Shaping a minibinder against an archaeal nucleotide pyrophosphohydrolase

The surface covered by the binder was a largely helical face of a nucleotide pyrophosphohydrolase from a Candidatus Bathyarchaeota archaeon, where aromatic and aliphatic side chains lay beside glycines and charged residues.

Target sequence: MSTLNEAKDKVIELAKRFGWGISREHVATKIFYAIIELGEAGDAWKHRDDKGWLKQELNIVTEEELTEHVAEELIDTIFYCLNGLYCLDPDLDVDKAFDRKWRINLERGRAYVDDREGSMPASHVE

Starting binder, 86 residues: GKSIRFDVRVIDKDGNVVDEFTLDLGDGGIFNAARTYRDRIKALPDEIYTLIVDMTVYDEDDPDDVDSVFRMVETINPKIRLKLDR

Predicted starting complex, target first:
Amino acid sequence: MSTLNEAKDKVIELAKRFGWGISREHVATKIFYAIIELGEAGDAWKHRDDKGWLKQELNIVTEEELTEHVAEELIDTIFYCLNGLYCLDPDLDVDKAFDRKWRINLERGRAYVDDREGSMPASHVE
Amino acid sequence: GKSIRFDVRVIDKDGNVVDEFTLDLGDGGIFNAARTYRDRIKALPDEIYTLIVDMTVYDEDDPDDVDSVFRMVETINPKIRLKLDR
């Protein structure tokens, strides 16, 4: 099982091989490309019921091909986000940052659950 | 509210501007911008280019009222950019 730090290291290995910028001055560039890739995913998905458009513009004929295309664009978005995180701070522990954010979101959702289950023991939701 | 516009110049190995286009996230939305970028880059020969991308943050109610400007410079090879798909 790969961690986010391991995925980031793979993305940076690729960037180094092809000479793509990985220093702090390139943060905006990675954000730019993440926006482009995310837009590609949405453009394809927006046309998911337009078989003529999908065939003409993307050479997509089957539902499986559409799924693969959208997934690839979302993965490309993740690639640029990971590269951008490295550009921002090459020493950032991405897994720790992700876990911190996950815990914040969990506590927000737990507050809603506790309010709904006000008379129940907290252990039910823990 | 605020929005983002990218003005892209594509420069070949000899320093010539071979393409220019705008990617506007405001009225056109992100999907149209992504399609424009893809189509323009896919049309390029398989060579190394320099992209100069000028990002403008602007007021959608007064687009000439520019809030900030930032320039990004990147070297690309359309064939090697797997993120753009073939």
């Amino acid at each position: 099982m790969s961690t986010l730090n391991e995925a980031k290291d793979k993305v940076i290995e690729l960037a180094k091989r092809f000479g793509w910028g990985i220093s702090r001055e390139h943060v905006a560039t990675k954000i730019f490309y993440a926006i482009i890739e995310l837009g590609e995913a949405g453009d394809a998905w927006k046309h998911r019921d337009d078989k003529g458009w999908l065939k003409q513009e993307l050479n997509i004929v089957t539902e499986e091909e559409l799924t693969e295309h959208v997934a690839e664009e979302l993965i490309d978005t993740i690639f640029y986000c990971l590269n951008g995180l490295y550009c921002l701070d090459p020493d950032l522990d991405v897994d720790k940052a992700f876990d911190r954010k996950w815990r914040i979101n969990l506590e927000r959702g737990r507050a809603y659950v506790d309010d709904r289950e006000g008379s129940m023991p907290a252990s039910h939701v823990e | 509210g605020k929005s983002i516009r990218f003005d892209v110049r594509v420069i070949d190995k000899d320093g010539n501007v071979v393409d220019e286009f705008t990617l506007d996230l405001g009225d056109g939305g992100i999907f149209n911008a992504a399609r424009t970028y893809r189509d323009r880059i896919k049309a390029l020969p398989d060579e190394i280019y320099t992209l100069i991308v000028d990002m403008t943050v602007y007021d959608e109610d007064d687009p000439d009222d520019v809030d900030s400007v930032f320039r990004m410079v990147e070297t690309i090879n359309p064939k090697i950019r797997l993120k753009l798909d073939r």

All structures were computed, and the effect of each swap was inferred from the predicted interface rather than measured.

At the start, the binder's strands gathered around the target's Ala28, Thr29, Phe32 and Ile35. The binder's first helix crossed the target's Gly39, with binder Arg35 and Arg38 forming salt bridges to target Asp43 and Glu40. Each trial modified the best design so far, called the reference.

In trial 1, the modeled complex suggested that M55F+E74D greatly tightened binding. On the binder's third strand, Met55 had made no steady contact, whereas Phe55 rested against target Ala28 and Phe32. On the fourth strand, Asp74 kept the glutamate's contact with target Thr29 and hydrogen-bonded to target Tyr33, which parted from binder Tyr37. Binder Leu51 and Leu82 also reached target Tyr33 and Phe18, respectively. Aromatic packing and the new hydrogen bond may both have contributed, and the pair entered the reference.

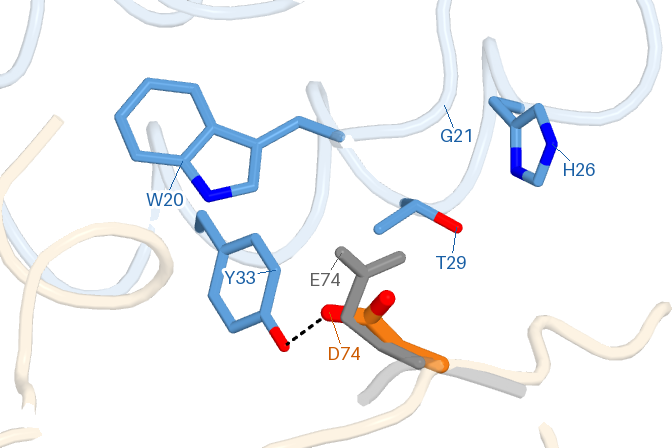
E74D near target Thr29 and Tyr33, with the old side chain gray, the new one orange and target residues blue. Here and below, any dashes link polar atoms that lie close in one sampled model; the description keeps to bonds found in a majority of the models.

Trial 2 evaluated F31E, which helped predicted binding. Like the phenylalanine before it, Glu31 in the binder's first helix lay against target Gly42, Asp43 and Lys46, though it no longer met target Gly39. Neighboring binder Ile30 gained contact with target Leu38. A bulky aromatic ring was probably a poor match for this charged patch. The swap was kept.

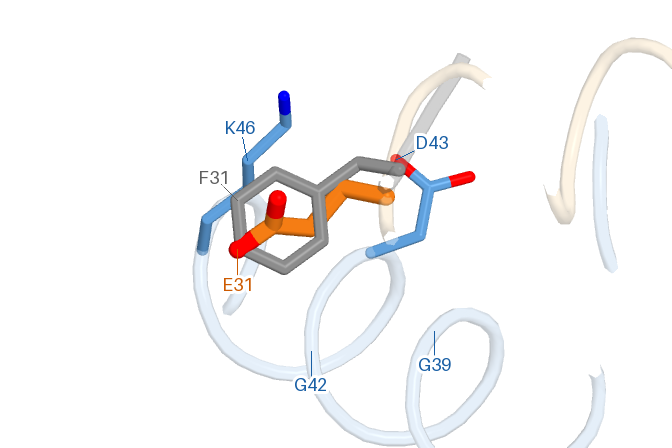
F31E beside target Gly39, Gly42, Asp43 and Lys46.

Following E31H+A34D in trial 3, predicted binding was sharply reduced. Binder His31 hydrogen-bonded to target Lys46 but left target Gly42. One helical turn along, Asp34 lost the alanine's contact with target Ile36 and, despite a hydrogen bond to the backbone of target Glu40, placed its negative charge near that residue and target Asp43. Repulsion was a plausible cause, although the histidine could have shared the blame. Neither swap was kept.

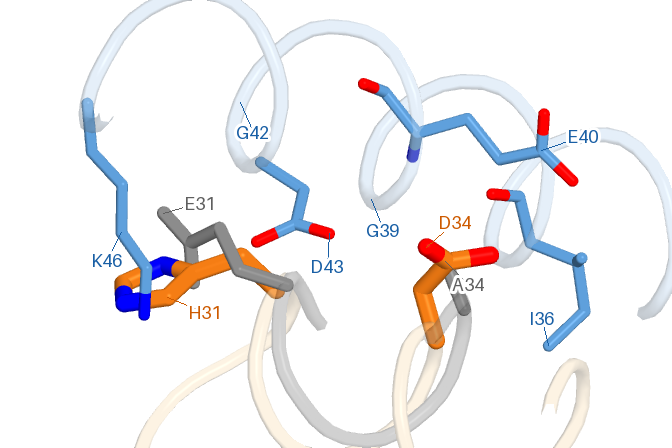
E31H+A34D opposite target Ile36, Glu40, Asp43 and Lys46.

In trial 4, the model indicated that L23H+R35M loosened binding considerably. Leu23, on the binder's second strand, had leaned on target Phe32, and binder Arg35 had paired with target Asp43. Neither replacement held a steady contact, and binder Leu25 and Phe55 slipped off target Ile35 and Ala28, respectively. Hydrophobic packing and a salt bridge disappeared together, so their costs could not be separated. The reference stood.

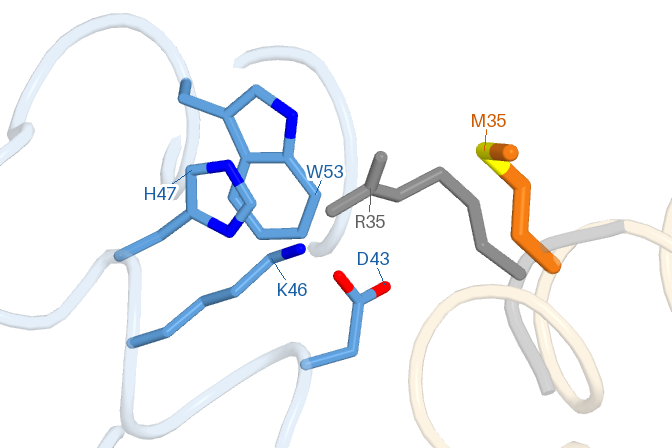
R35M near target Asp43, Lys46, His47 and Trp53.

Trial 5 tested E31V+D85N, which improved predicted binding. Binder Val31 stayed against target Gly42 and Asp43 but no longer reached Lys46. In the binder's terminal loop, Asp85 had sat near the like charges of target Glu37 and Asp76, whereas Asn85 hydrogen-bonded to Asp76. Binder Leu82 also settled onto target Trp20. Each swap removed a negative charge from acidic surroundings, which may explain the gain, and both were carried forward.

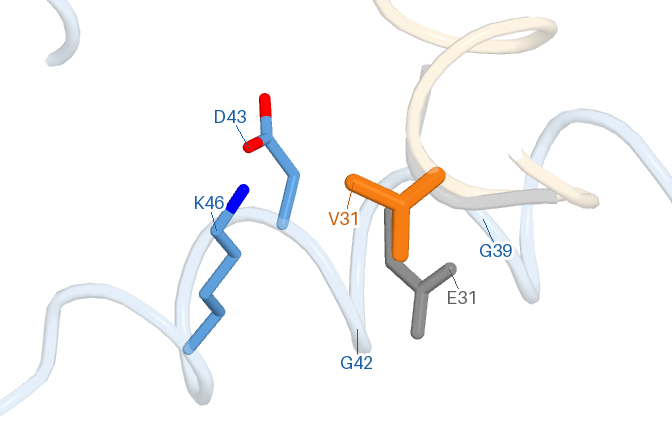
E31V beside target Gly42, Asp43 and Lys46.

After I30Y+L82I in trial 6, modeled binding was much weaker. Ile30 in the binder's helix had touched target Ile35, Leu38 and Gly39, and the larger tyrosine lost Ile35. In the binder's loop, Ile82 gave up the leucine's hold on target Trp20. Side-chain shape may have mattered at either site, and both swaps were discarded.

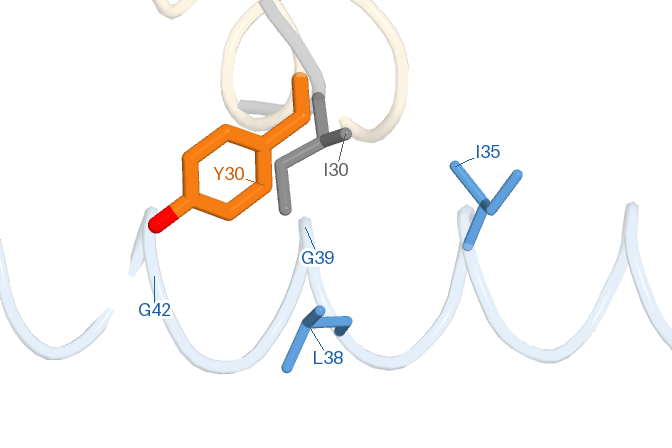
I30Y against target Ile35, Leu38 and Gly39.

In trial 7, the modeled complex suggested that F55M+K83R loosened binding. Restoring the binder's Met55 removed the packing against target Ala28 and Phe32. In the binder's loop, Arg83 preserved the lysine's charge but not its salt bridge to target Glu73, and Leu82 left target Trp20. The result was consistent with a useful ring at position 55, without isolating its effect. The reference was retained.

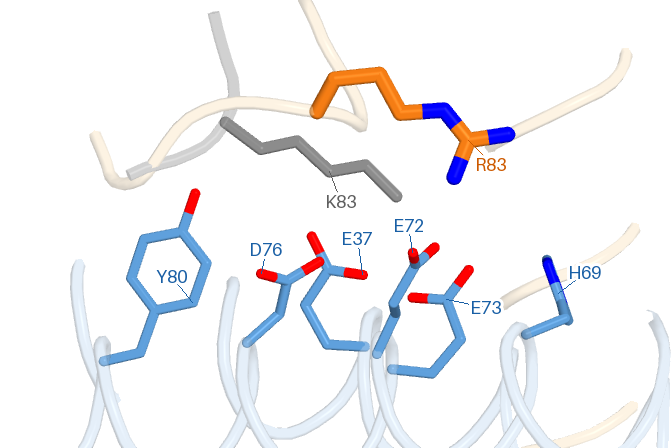
K83R near target Glu72, Glu73 and Asp76.

Binding was evaluated in trial 8 for R35E+F70G, which was predicted to hurt it. Charge reversal at binder position 35 replaced the salt bridge to target Asp43 with a pairing of like charges. On the binder's fourth strand, Gly70 had no side chain to cover target Ala28 as Phe70 had, and glycine generally suits strands poorly. Either change could account for the loss, and neither was adopted.

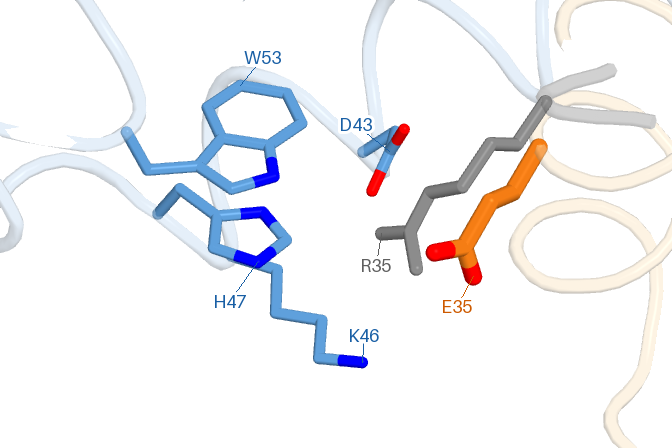
R35E near target Asp43 and Lys46.

Following L82A+N85D in trial 9, predicted binding was essentially unaltered. Binder Ala82 fell short of target Trp20, and Asp85 only grazed target Asp76, without the asparagine's hydrogen bond. These loop contacts therefore seemed dispensable, which pointed indirectly to the helix swaps as the larger influences in trials 5 and 6. The reference stayed.

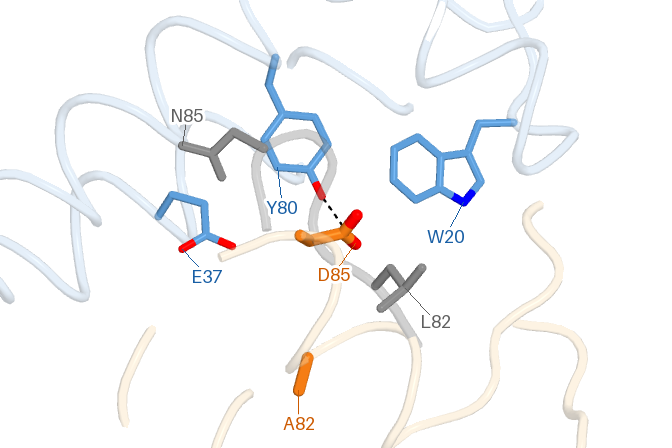
L82A+N85D with target Trp20, Glu37 and Tyr80, the old binder laid onto the new pose.

In trial 10, the model indicated that F6V+F55K greatly loosened binding. Phe6, on the binder's first strand, had covered target Phe32 and Ile35, but valine made no lasting contact. Binder Lys55 abandoned target Ala28 and Phe32 and merely brushed Thr29 and Tyr33, and the binder took a different pose. Stripping these rings from around target Phe32 probably undid the hydrophobic seat of the interface. Both swaps were dropped.

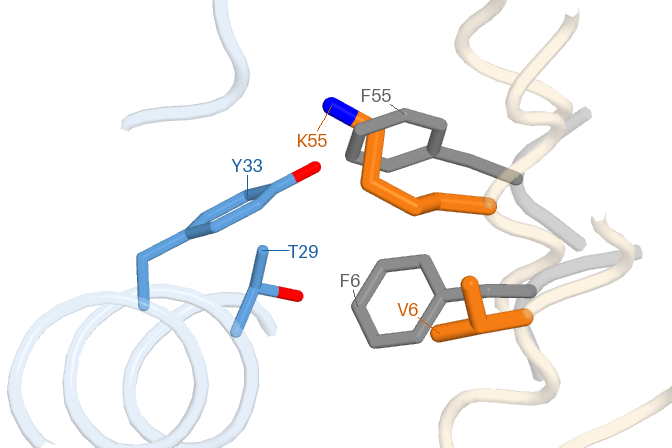
F6V+F55K with target Thr29 and Tyr33, the old binder superimposed on the new pose.

Trial 11 examined V31S+R81K, which neither helped nor hurt predicted binding appreciably. Binder Ser31 kept the valine's contact with target Asp43 and traded Gly42 for a hydrogen bond to target Lys46, which also bonded to binder Asn32. Loop position 81 had no steady contact before or after. The added hydrogen bonds brought no evident benefit, perhaps because exposed polar groups are already well served by water. The reference was unchanged.

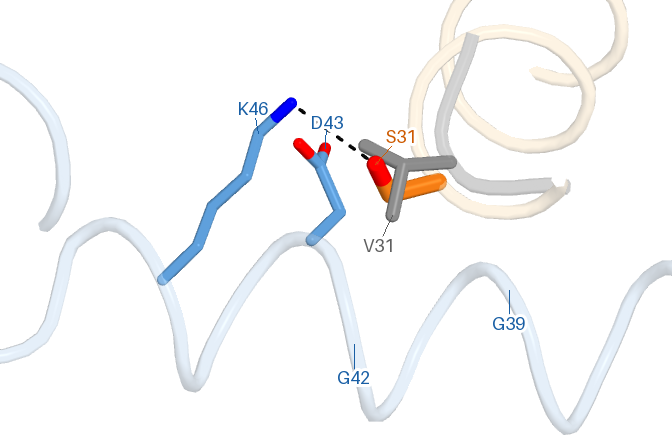
V31S beside target Gly42, Asp43 and Lys46.

After M72F in trial 12, computed binding fell steeply. Met72, on the binder's fourth strand, had fitted among target Ala28, Thr29, Phe32 and Tyr33. Phenylalanine lost Tyr33, while binder Phe55 shifted from target Phe32 to target Ile31 and the terminal loop rearranged its contacts. Because this swap came alone, the loss could be assigned to it: a rigid ring apparently crowded a space that flexible methionine filled well. Met72 was retained.

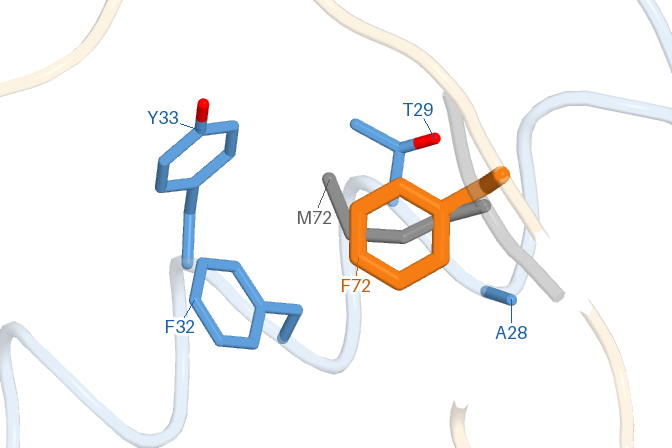
M72F among target Ala28, Thr29, Phe32 and Tyr33.

In trial 13, the modeled complex suggested that R81D+L82V left binding about the same. Binder Val82 lost the leucine's contact with target Trp20, which Asp81 only skimmed and Arg81 had not engaged. This stretch of loop again appeared to contribute little, and the swaps were not kept.

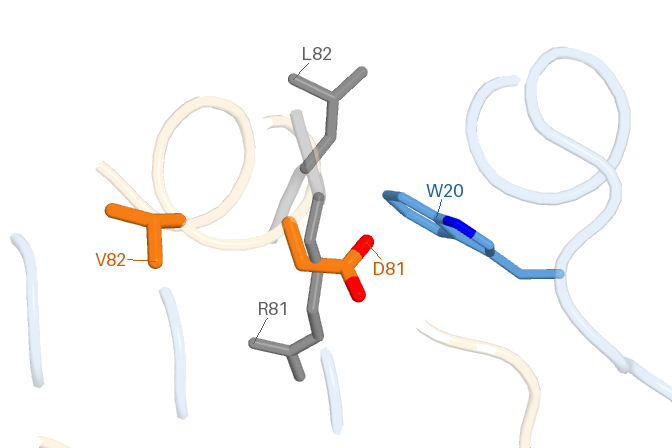
R81D+L82V near target Trp20, the old binder laid onto the new pose.

Trial 14 evaluated L82K+N85V, which made little difference to predicted binding. Binder Lys82 let go of target Trp20, while Val85 exchanged the hydrogen bond to target Asp76 for packing against target Phe79 and Tyr80. The changes may have offset each other, or both may have been minor. The reference stood.

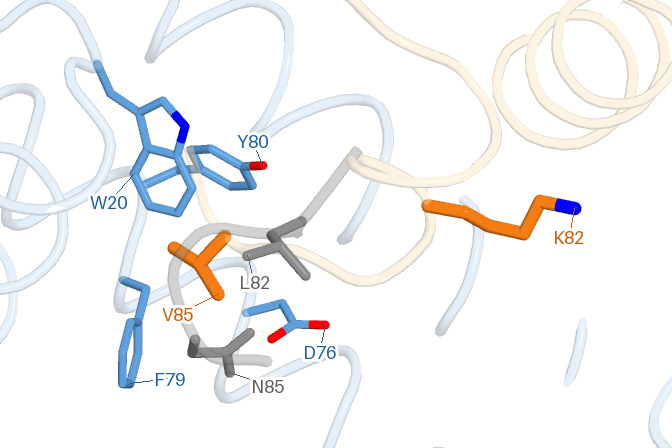
L82K+N85V with target Trp20, Asp76, Phe79 and Tyr80, the old binder overlaid on the new pose.

Following F6M+F70P in trial 15, predicted binding was greatly reduced. Binder Met6 still met target Phe32 and Ile35, Pro70 kept only a glancing contact with target Ala28, and Leu82 left target Trp20. These modest changes did not explain so large a loss. Proline, which lacks a backbone amide hydrogen, may have distorted the fourth strand, or methionine may have been a poor substitute for the ring. Neither was adopted.

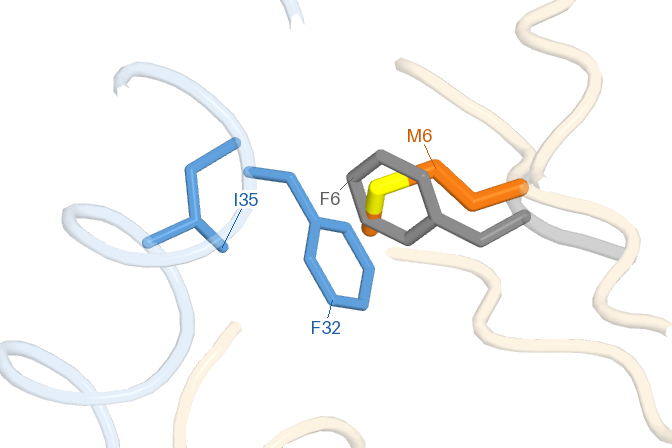
F6M against target Phe32 and Ile35.

In trial 16, the model indicated that L84Q scarcely changed binding. Leu84 in the binder's loop had nestled among target Leu14, Trp20 and Phe79, whereas glutamine hardly reached Trp20, and binder Leu82 lost that residue too. Even this well-matched hydrophobic contact thus seemed to add little. The reference kept its leucine.

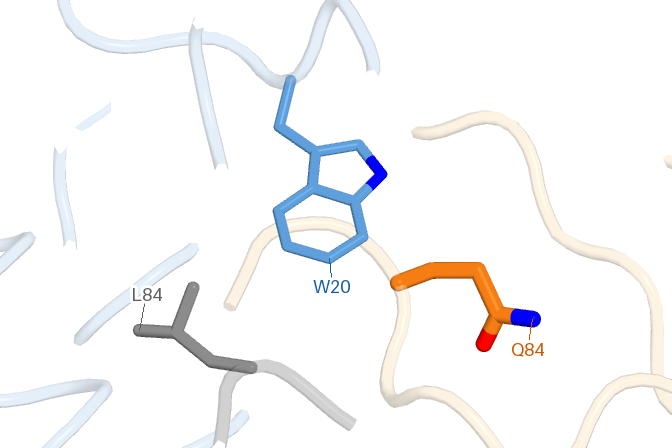
L84Q near target Trp20, the old binder laid onto the new pose.

Trial 17 tested L51M+L82F, which left predicted binding much as it was. On the binder's third strand, Met51 pressed against target Tyr33, which leucine had only brushed, and binder Phe82 took over the contact with target Trp20. Both sites apparently accepted another hydrophobic side chain without rewarding it, and the reference remained.

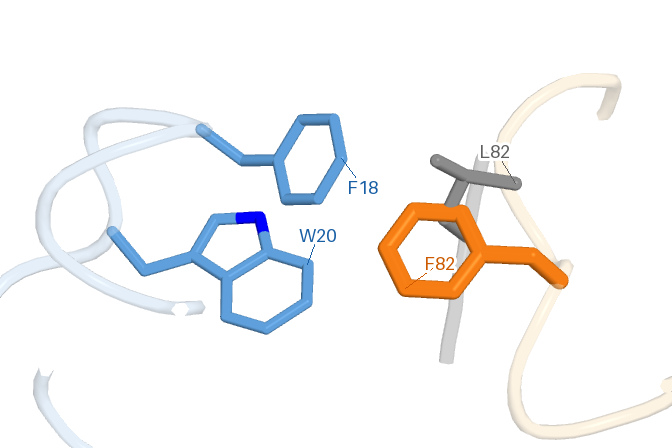
L82F beside target Phe18 and Trp20.

After F6E+A34V in trial 18, expected binding was far weaker. The binder could not be placed reliably, so no new contacts could be read. In the reference, binder Phe6 lay on target Phe32 and Ile35, an unfavorable setting for a charge, and binder Ala34 sat against target Gly39 and Glu40, possibly leaving no room for a branched side chain. Both swaps were rejected.

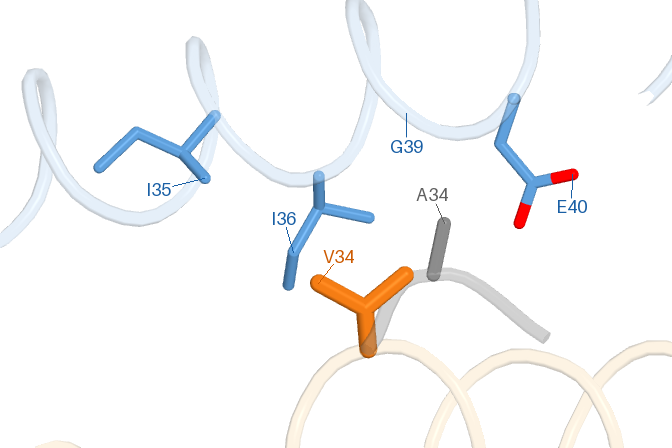
A34V with target Ile35, Ile36, Gly39 and Glu40.

The best design was therefore the reference established in trial 5, carrying F31V+M55F+E74D+D85N relative to the start. It was predicted to bind far better than the starting binder, with a confidently modeled interface.

Final binder: GKSIRFDVRVIDKDGNVVDEFTLDLGDGGIVNAARTYRDRIKALPDEIYTLIVDFTVYDEDDPDDVDSVFRMVDTINPKIRLKLNR

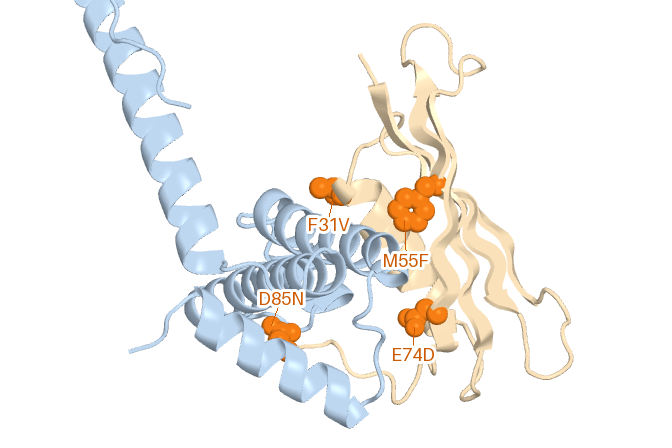
The final complex, with the target pale blue, the binder pale orange and side chains that differ from the start as orange spheres.

The predictions favored a close hydrophobic fit around the target's Ala28, Phe32 and Ile35. The binder supplied it with aromatic residues at positions 6, 55 and 70, aliphatic Leu23 and Ile30, and flexible Met72, while its Asp74 hydrogen-bonded to target Tyr33. Among these, only Met72 was tested alone. Along the binder's helix, the favored pattern was a small Ala34, a modest uncharged residue such as valine or serine at 31, and arginines facing target Glu40 and Asp43, although Arg38 was never varied. Binder loop positions 81, 82, 84 and 85 tolerated varied chemistry, while the value of the Lys83 salt bridge remained unresolved. The models argued against phenylalanine at 31 or 72 and, on the evidence of paired swaps, against tyrosine at 30, acids at 34 or 35, charges in the hydrophobic cluster, and glycine or proline at 70.